Scientist: The target is a flavodoxin-like domain-containing protein from Actinomycetes: MEPSHRRTERCLVAHESLFGNTRLVAEAVAAGIEESGIDTRVADVRDPRTGHPGPGTDLVVLAAPTHAFSLSRPDSRSDALRRGATGTPERGLREWLCRWLEEGGPTRPCVAVLDTRVTRVRRLPGASGRIARLLRAQGYRVLDEPTTFLVRDVEGPLVDGEVERAREWGHRLAEELTPAGAGPAGTRT

The starting minibinder is: MNYKGLSAKEKIDLEEDENDFKLLEAYYKLSGEAEKVKKMTPEEIRKEVKKLNPDIEKKLEEAN

This is the structural model for those sequences.
């Protein structure tokens, strides 16, 4: 008899990571959310066992690298694999999001979106802005602004301080999910 | 942007096509050639963006 000691996850951080940098950011964001008291799972969207968000999920964080101003495509993932990335050309956040939007139930969690990109293009459009725009148009509540975390080169590493910035962003997302308007935050004993 | 009647895949593709168009149009405006993009299909635009990168990234970043 296995007890269901695993608490209902309220947040899913769904990520695509070809060289590991986006996974590190996703894990740091999840740590920030978890530290704020929200049970959080990190899931690789390329794992065929990763499903849709469960019915108890209040927040989905989407995390992906920017490829040519957008989400990766099969051909750009193939190029990355030739350079030593992990994964498969067929699976990425684009495909997972498509399946979620078509096949997910009526549950409509809040969403937040991040991308990773190289520093030399930090001011250009990227994947997070595009996804956030689409999800807003579909009626999802998008928490905070779509946010970019920087890598020094295509294969990494992350720019110094980005892991801590991602953790802090996680704290902010948790605050938006449980607004302070519910009363002073535990000022009582 | 009009998502009416589109599948999830088509909605994602439409967003991507609009992004590609805006990027290529901005790039060609730098050289006075923006009219080129108005005659192109979404597939032609995507191929052109791929072909011209990384120069698109360089030139648009410099213009910002």
């Amino acid at each position: 008899m296995e007890p269901s000691h695993r608490r209902t996850e309220r947040c899913l951080v769904a990520h695509e990571s070809l060289f590991g940098n986006t996974r590190l950011v996703a894990e740091a964001v999840a740590a920030g959310i978890e530290e704020s008291g929200i049970d959080t799972r990190v899931a690789d969207v390329r794992d065929p066992r990763t499903g849709h968000p469960g019915p108890g999920t209040d927040l989905v964080v989407l995390a992906a690298p920017t490829h040519a101003f957008s989400l990766s495509r099969p051909d750009s993932r193939s190029d990355a694999l030739r350079r030593g990335a992990t994964g498969t050309p067929e699976r990425g956040l684009r495909e997972w999001l498509c399946r979620w939007l078509e096949e997910g139930g009526p549950t409509r969690p809040c969403v937040a979106v991040l991308d990773t990109r190289v520093t030399r293009v930090r001011r250009l459009p990227g994947a997070s802005g595009r996804i956030a725009r689409l999800l807003r148009a579909q009626g999802y509540r998008v928490l905070d602004e779509p946010t970019t975390f920087l890598v020094r080169d295509v294969e990494g590493p992350l720019v110094d301080g980005e892991v801590e910035r991602a953790r802090e962003w996680g704290h902010r997302l948790a605050e938006e999910l449980t607004p302070a308007g519910a009363g002073p935050a535990g000022t009582r004993t | 942007m009009n998502y009416k009647g589109l599948s999830a895949k088509e909605k994602i593709d439409l967003e991507e096509d609009e992004n590609d168009f805006k990027l290529l149009e901005a790039y060609y405006k730098l050289s006075g050639e923006a009219e080129k993009v108005k005659k192109m299909t979404p597939e032609e635009i995507r191929k052109e963006v791929k072909k011209l990168n990384p120069d698109i990234e360089k030139k648009l970043e410099e213009a910002n």

Colleague: All structures and binding outcomes here are computed, and none is measured.

Scientist: Assess whether Ala8Glu+Lys50Arg damages binding. The binder's Ala8, in helix 1, touches target Cys98, Leu101 and Glu102; its Lys50, in helix 3, pairs with target Asp75.

Colleague: It does; predicted binding suffers, and no reliable pose emerges. Target Glu102 may repel the new glutamate, but either mutation could be responsible.

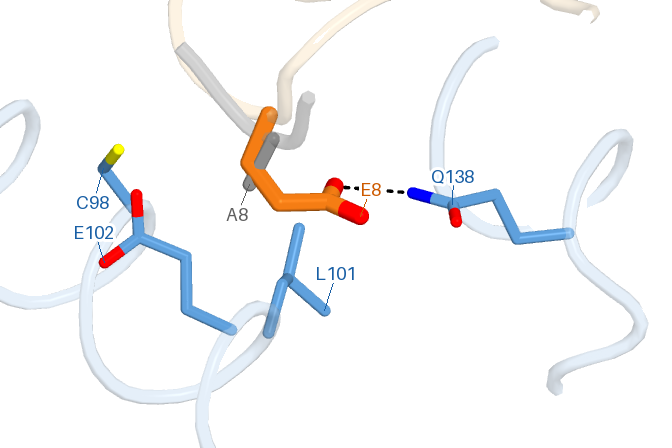
Ala8Glu near target Cys98, Leu101 and Glu102, with the old side chain gray, the new orange and target residues blue. The close-ups each come from a single predicted structure, whose polar contacts are dashed; the discussion ignores those that don't recur across predictions.

Scientist: Is binding better after Tyr3Lys+Leu23Gln? Tyr3, in a loop, rests on target Leu134 and Ala137, and Leu23, in helix 1, on target Phe69 and Pro125.

Colleague: No, it's predicted to be far worse, with the pose uncertain. Both mutations put polar groups against nonpolar patches, probably sacrificing hydrophobic packing.

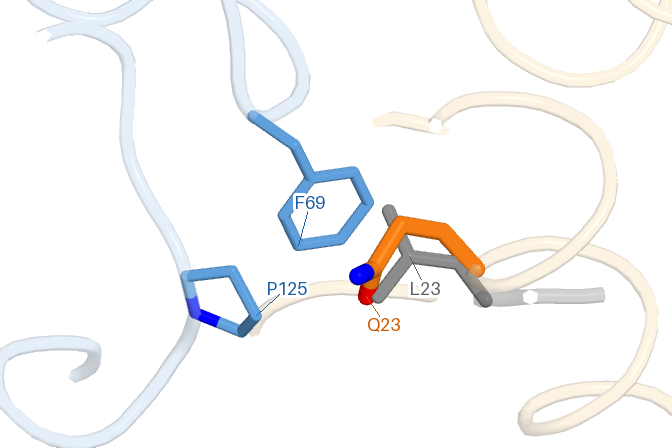
Leu23Gln with target Phe69 and Pro125.

Scientist: What is the expected effect of Glu16Leu? This helix 1 glutamate hydrogen-bonds to target Ser70 and forms salt bridges with Arg73 and Arg94.

Colleague: It's expected to diminish binding, and the binder can't be placed confidently. This design may depend on those polar links, which leucine cannot make.

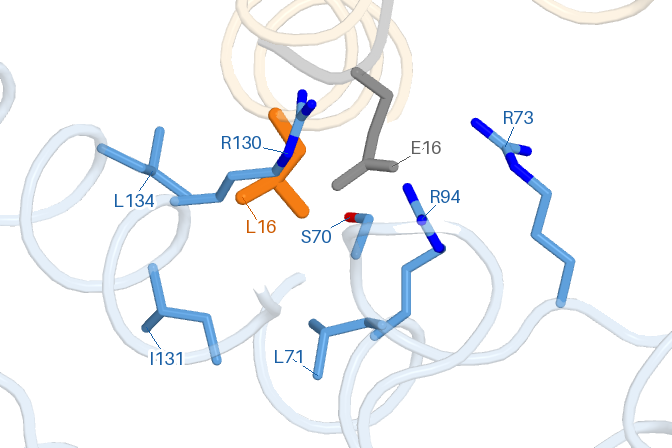
Glu16Leu with target Ser70, Arg73 and Arg94.

Scientist: Assess whether Leu23Val+Asn53Glu damages binding. Leu23 and helix 3's Asn53 both lie against target Phe69, with Leu23 also reaching Pro125.

Colleague: It doesn't; predicted binding improves, making this the working design. Val23 keeps Phe69, while Glu53 touches target Ala68 and hydrogen-bonds to its backbone. Either could improve the fit around this loop.

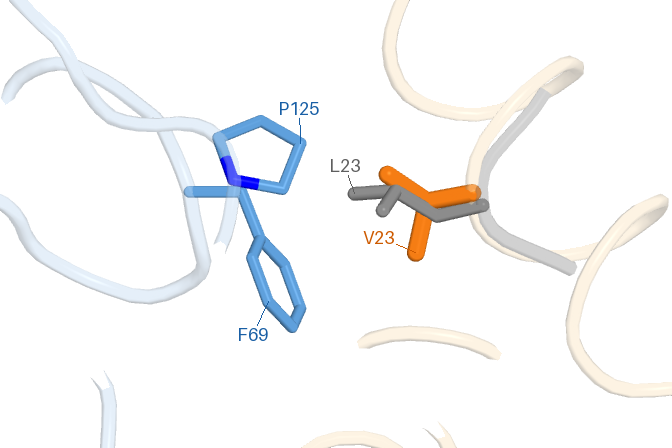
Leu23Val with target Phe69 and Pro125.

Scientist: Is binding better after Lys22Glu? Lys22, in helix 1, sits near target Arg130 and Arg133.

Colleague: Better, yes, in the prediction, so we keep it. Glu22 forms a salt bridge with Arg130, and Val23 reaches target Pro125. Replacing repulsion with attraction plausibly helps in this design.

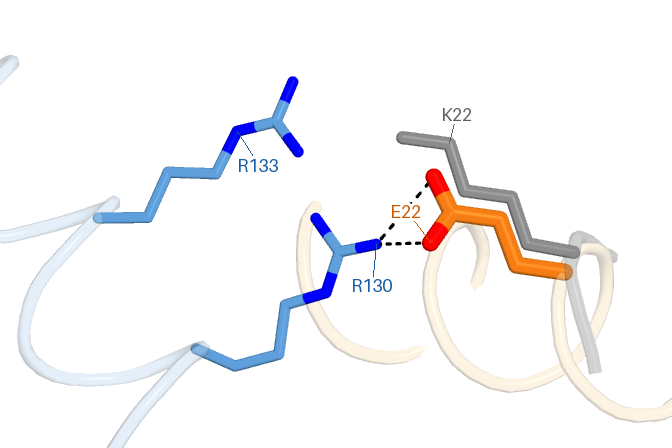
Lys22Glu with target Arg130 and Arg133.

Scientist: What should I expect from Ile56His? Ile56, in helix 3, leans on target Phe69.

Colleague: A large predicted loss of binding. His56 finds no lasting contact, the binder shifts, and its Glu53 and Glu57 also leave Phe69. The more polar histidine seems to unsettle the packing around that ring.

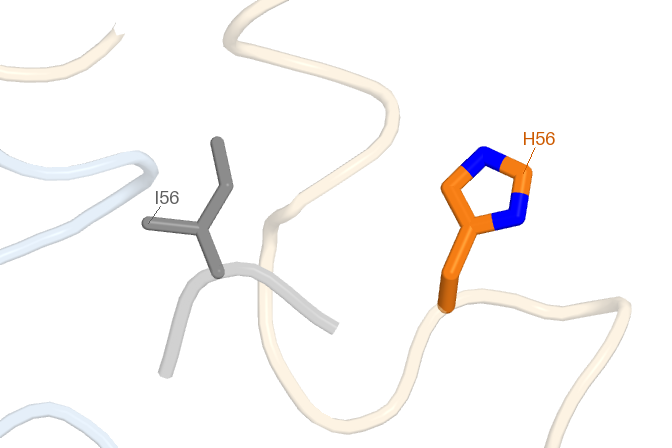
Ile56His, with the old binder overlaid on the new pose and no target residue near enough to draw.

Scientist: Assess whether Tyr3Phe+Lys50Arg damages binding. Tyr3 covers target Leu134 and Ala137; Lys50 pairs with target Asp75.

Colleague: It does; modelled binding suffers. Arg50 bridges to both target Asp75 and Asp79, but Phe3 makes no stable contact and binder Ile12 loses target Leu97. Lost packing may outweigh the added bridge, though neither mutation is isolated.

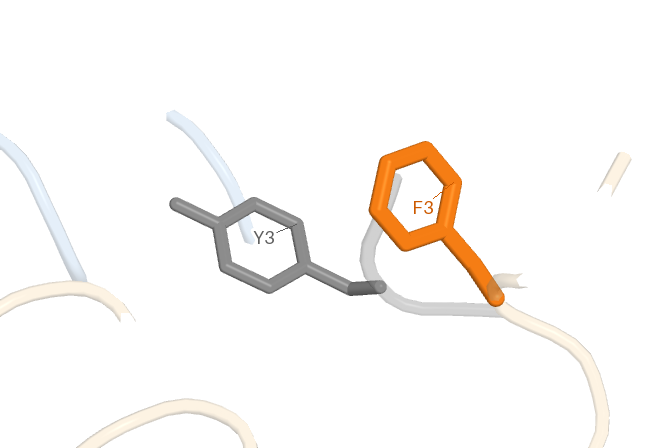
Tyr3Phe, with the old binder overlaid on the new pose and no target residue near enough to draw.

Scientist: Is binding better after Ala8Val+Glu22Asp? Ala8 touches target Cys98, Leu101 and Glu102, with a backbone hydrogen bond to the last; Glu22 pairs with target Arg130.

Colleague: Not better; predicted binding is about unchanged, so the working design stands. Val8 keeps the packing without the hydrogen bond, and Asp22 keeps the bridge. Similar chemistry apparently does a similar job.

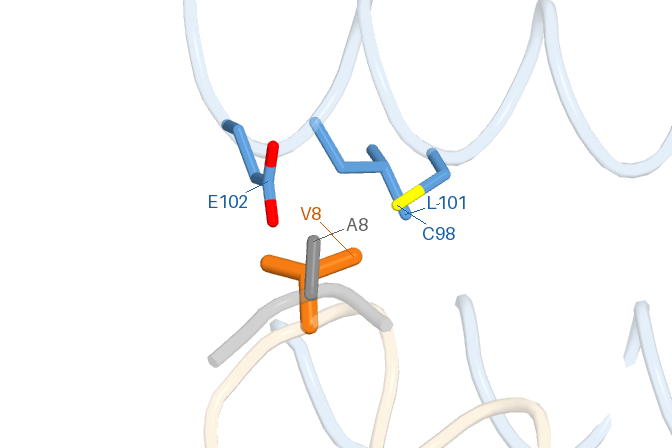
Ala8Val with target Cys98, Leu101 and Glu102.

Scientist: What is the expected effect of Ala8Pro+Asp55Glu? Ala8 has those same contacts, while Asp55, in helix 3, has no consistent partner.

Colleague: Essentially none is expected, and we keep neither. Pro8 touches target Leu101 and Glu102, and Glu55 stays unengaged. Position 8 seems to accept various small nonpolar residues.

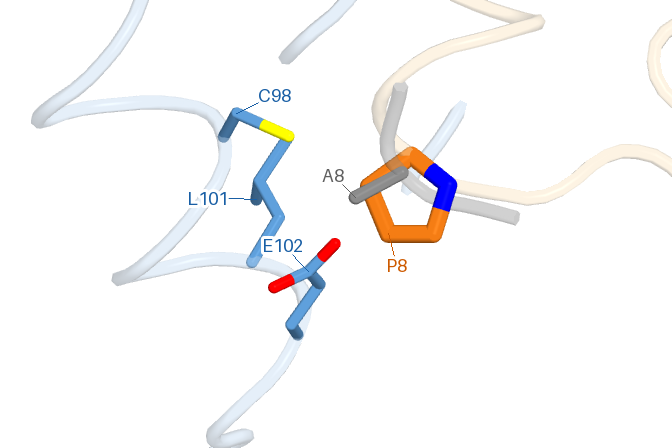
Ala8Pro with target Cys98, Leu101 and Glu102.

Scientist: Assess whether Lys9Trp+Glu61Tyr damages binding. Lys9, in helix 1, grazes target Cys98. Glu61, in helix 3, lies along the target's Arg120 to Leu124 loop, with backbone hydrogen bonds and a salt bridge to Arg123.

Colleague: It does; computed binding weakens. Trp9 lies against target Glu95 and Cys98, but Tyr61 retains only Arg120. Losing the acid beside that basic loop may cost more than tryptophan adds.

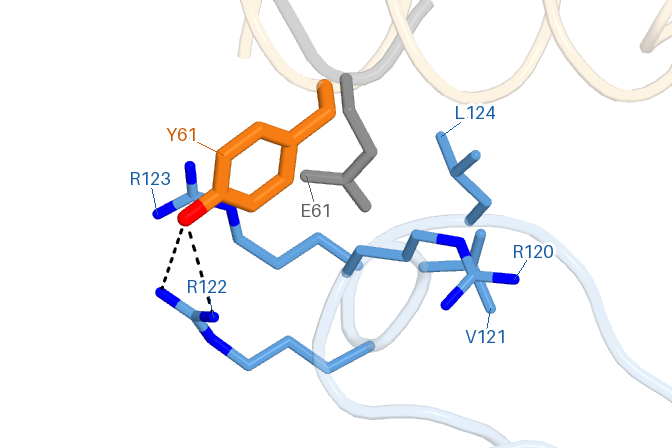
Glu61Tyr with target Arg120, Val121, Arg122, Arg123 and Leu124.

Scientist: Is binding better after Arg46Ile+Glu53Met? Arg46, in helix 3, touches the like-charged target Arg73; Glu53 touches target Phe69 and Ala68, hydrogen-bonding to the latter's backbone.

Colleague: Not better; the prediction is about level, so neither stays. Ile46 still touches Arg73, and Met53 both its neighbours. Relieved repulsion might offset the lost hydrogen bond, or neither may matter much.

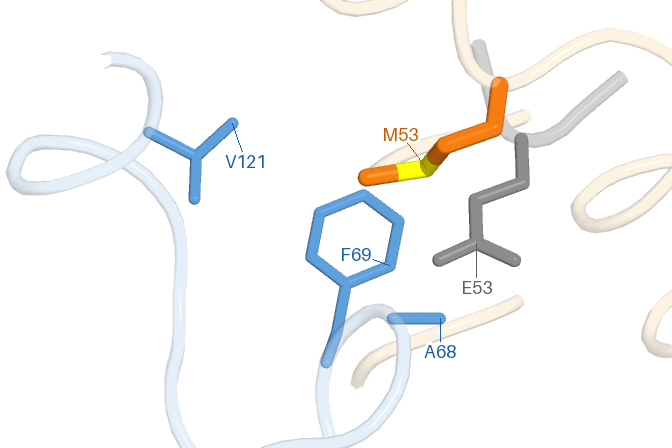
Glu53Met with target Ala68 and Phe69.

Scientist: What should I expect from Tyr3Leu+Glu15Leu? Tyr3 rests on target Leu134 and Ala137. Glu15, in helix 1, bridges to target Arg130 and touches Arg133 and Leu134.

Colleague: Expect diminished binding. Leu3 only brushes Ala137, and Leu15 keeps the packing but loses the bridge. Either loss could explain it.

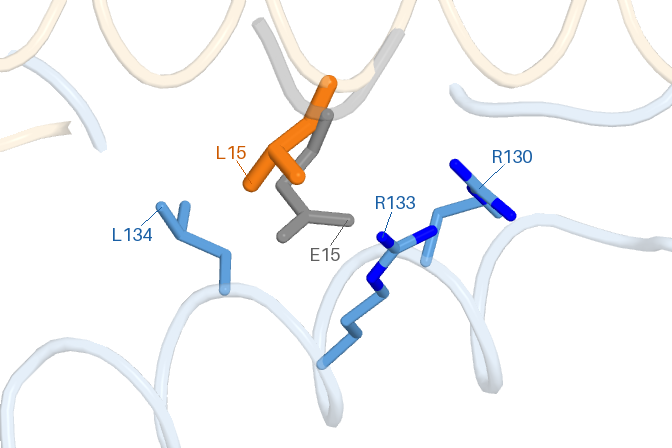
Glu15Leu with target Arg130, Arg133 and Leu134.

Scientist: Assess whether Lys11Tyr damages binding. Lys11, in helix 1, hydrogen-bonds to target Gln138.

Colleague: It does; predicted binding suffers badly. Tyr11 settles on target Leu134 and Ala137 instead, while binder Tyr3, Ala8 and Ile12 each lose packing. The ring probably crowds Tyr3's spot as well as giving up the hydrogen bond.

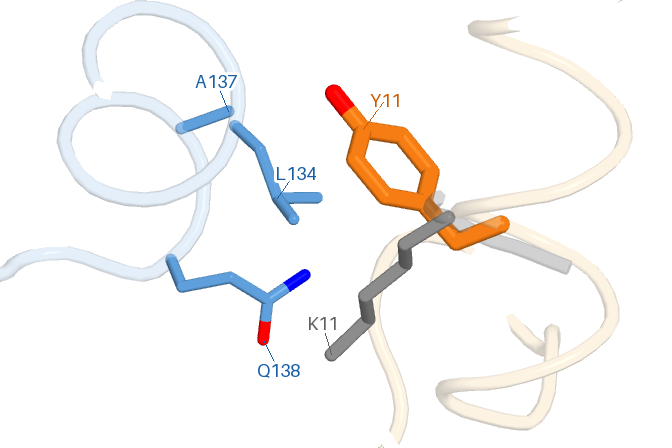
Lys11Tyr with target Leu134, Ala137 and Gln138.

Scientist: Is binding better after Glu16Leu in the current working design? Glu16 now hydrogen-bonds to target Ser70 and bridges to Arg73.

Colleague: Better, yes, by prediction, and it's carried forward. Leu16 nestles among target Leu71, Arg94, Ile131 and Leu134, although binder Tyr3 loses its contacts. Binder Asp17 picks up target Arg73 and Arg94, perhaps freeing position 16 for hydrophobic packing. The same mutation scored worse earlier, so the changes at 22, 23 and 53 evidently alter what it can do.

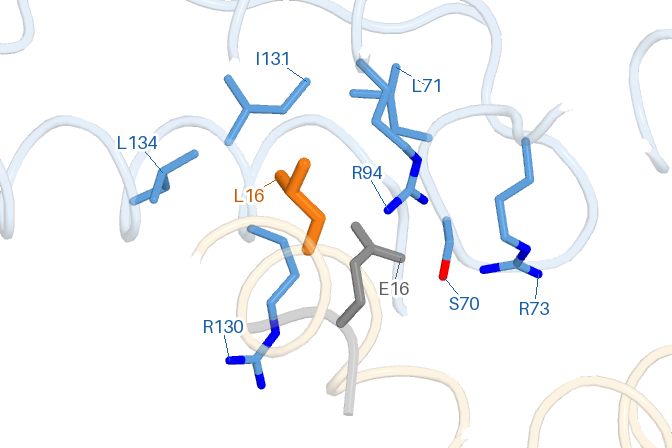
Glu16Leu with target Leu71, Arg73, Arg94, Ile131 and Leu134.

Scientist: What is the expected effect of Lys9Asp+Asp20Leu? Both are in helix 1, where Lys9 skims target Cys98 and Asp20 hydrogen-bonds to target Ser70.

Colleague: It's expected to enhance binding, and becomes the working design. Asp9 hardly engages, while Leu20 lies against target Phe69. Tyr3 regains its contacts, though Leu16 loses some. Covering Phe69 may help, but so might less positive charge near an arginine-rich surface.

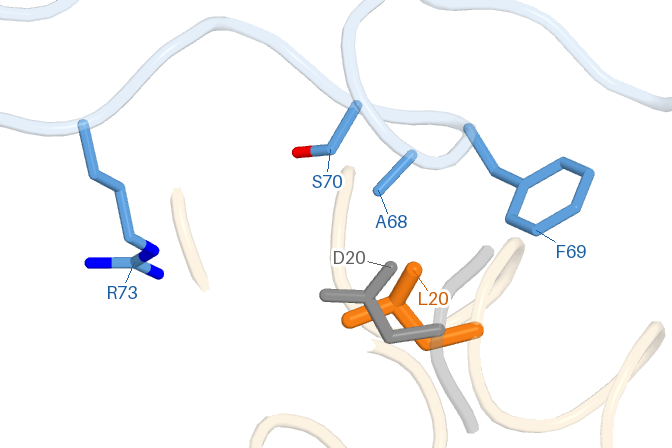
Asp20Leu with target Phe69 and Ser70.

Scientist: Assess whether Glu22Lys damages binding. Glu22 pairs with target Arg130.

Colleague: It doesn't; predicted binding is stable, and Glu22 stays. Lys22 faces Arg130's like charge, while binder Lys50 gains a bridge to target Asp79. That may compensate, or the charge at 22 may matter less with Leu16 and Leu20 present.

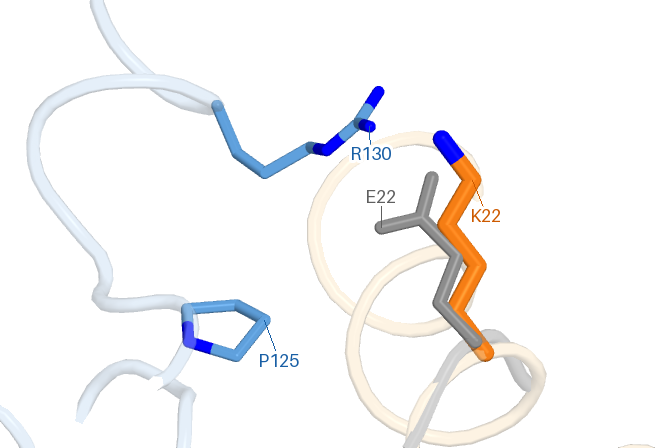
Glu22Lys with target Pro125 and Arg130.

Scientist: Which design comes out best?

Colleague: The one carrying Lys9Asp+Glu16Leu+Asp20Leu+Lys22Glu+Leu23Val+Asn53Glu, predicted to bind far better than the start, with a confidently modelled interface: MNYKGLSADEKIDLELDENLFEVLEAYYKLSGEAEKVKKMTPEEIRKEVKKLEPDIEKKLEEAN

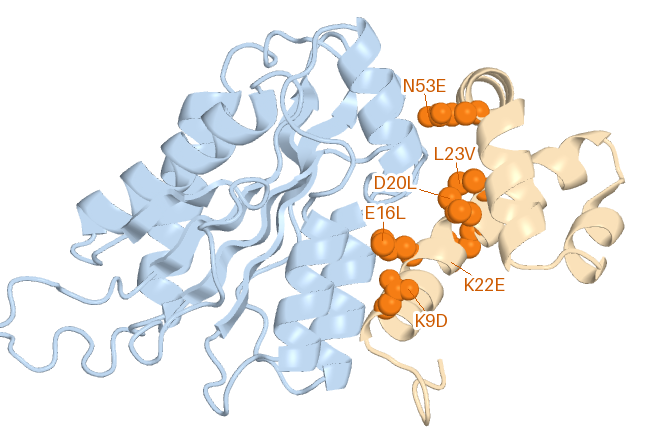
The final complex, with the target pale blue, the binder pale orange and the mutated side chains as orange spheres.

Scientist: What does this target want from a binder?

Colleague: The predictions favor nonpolar cover for target Phe69, from binder Leu20, Val23, Val49 and Ile56. Binder Tyr3, a small residue at 8, and Ile12 cover the target's helical patch around Cys98 and Leu134. Leucine suits position 16 in the later design, where nearby acids handle target Arg73 and Arg94.

They also favor acids facing arginines: binder Asp13 by Arg73 and Arg94, Glu15 and, less critically, Glu22 by Arg130, and Glu57 and Glu61 toward the Arg120 loop. Binder Asn19 hydrogen-bonds to target backbone, Lys11 to Gln138, and Lys50 pairs with Asp75.

The clearest things to avoid are tyrosine at 11 and histidine at 56. Paired mutations also suggest caution with replacing Tyr3, Glu15 or Glu61, or introducing Glu8, Gln23 or Arg50.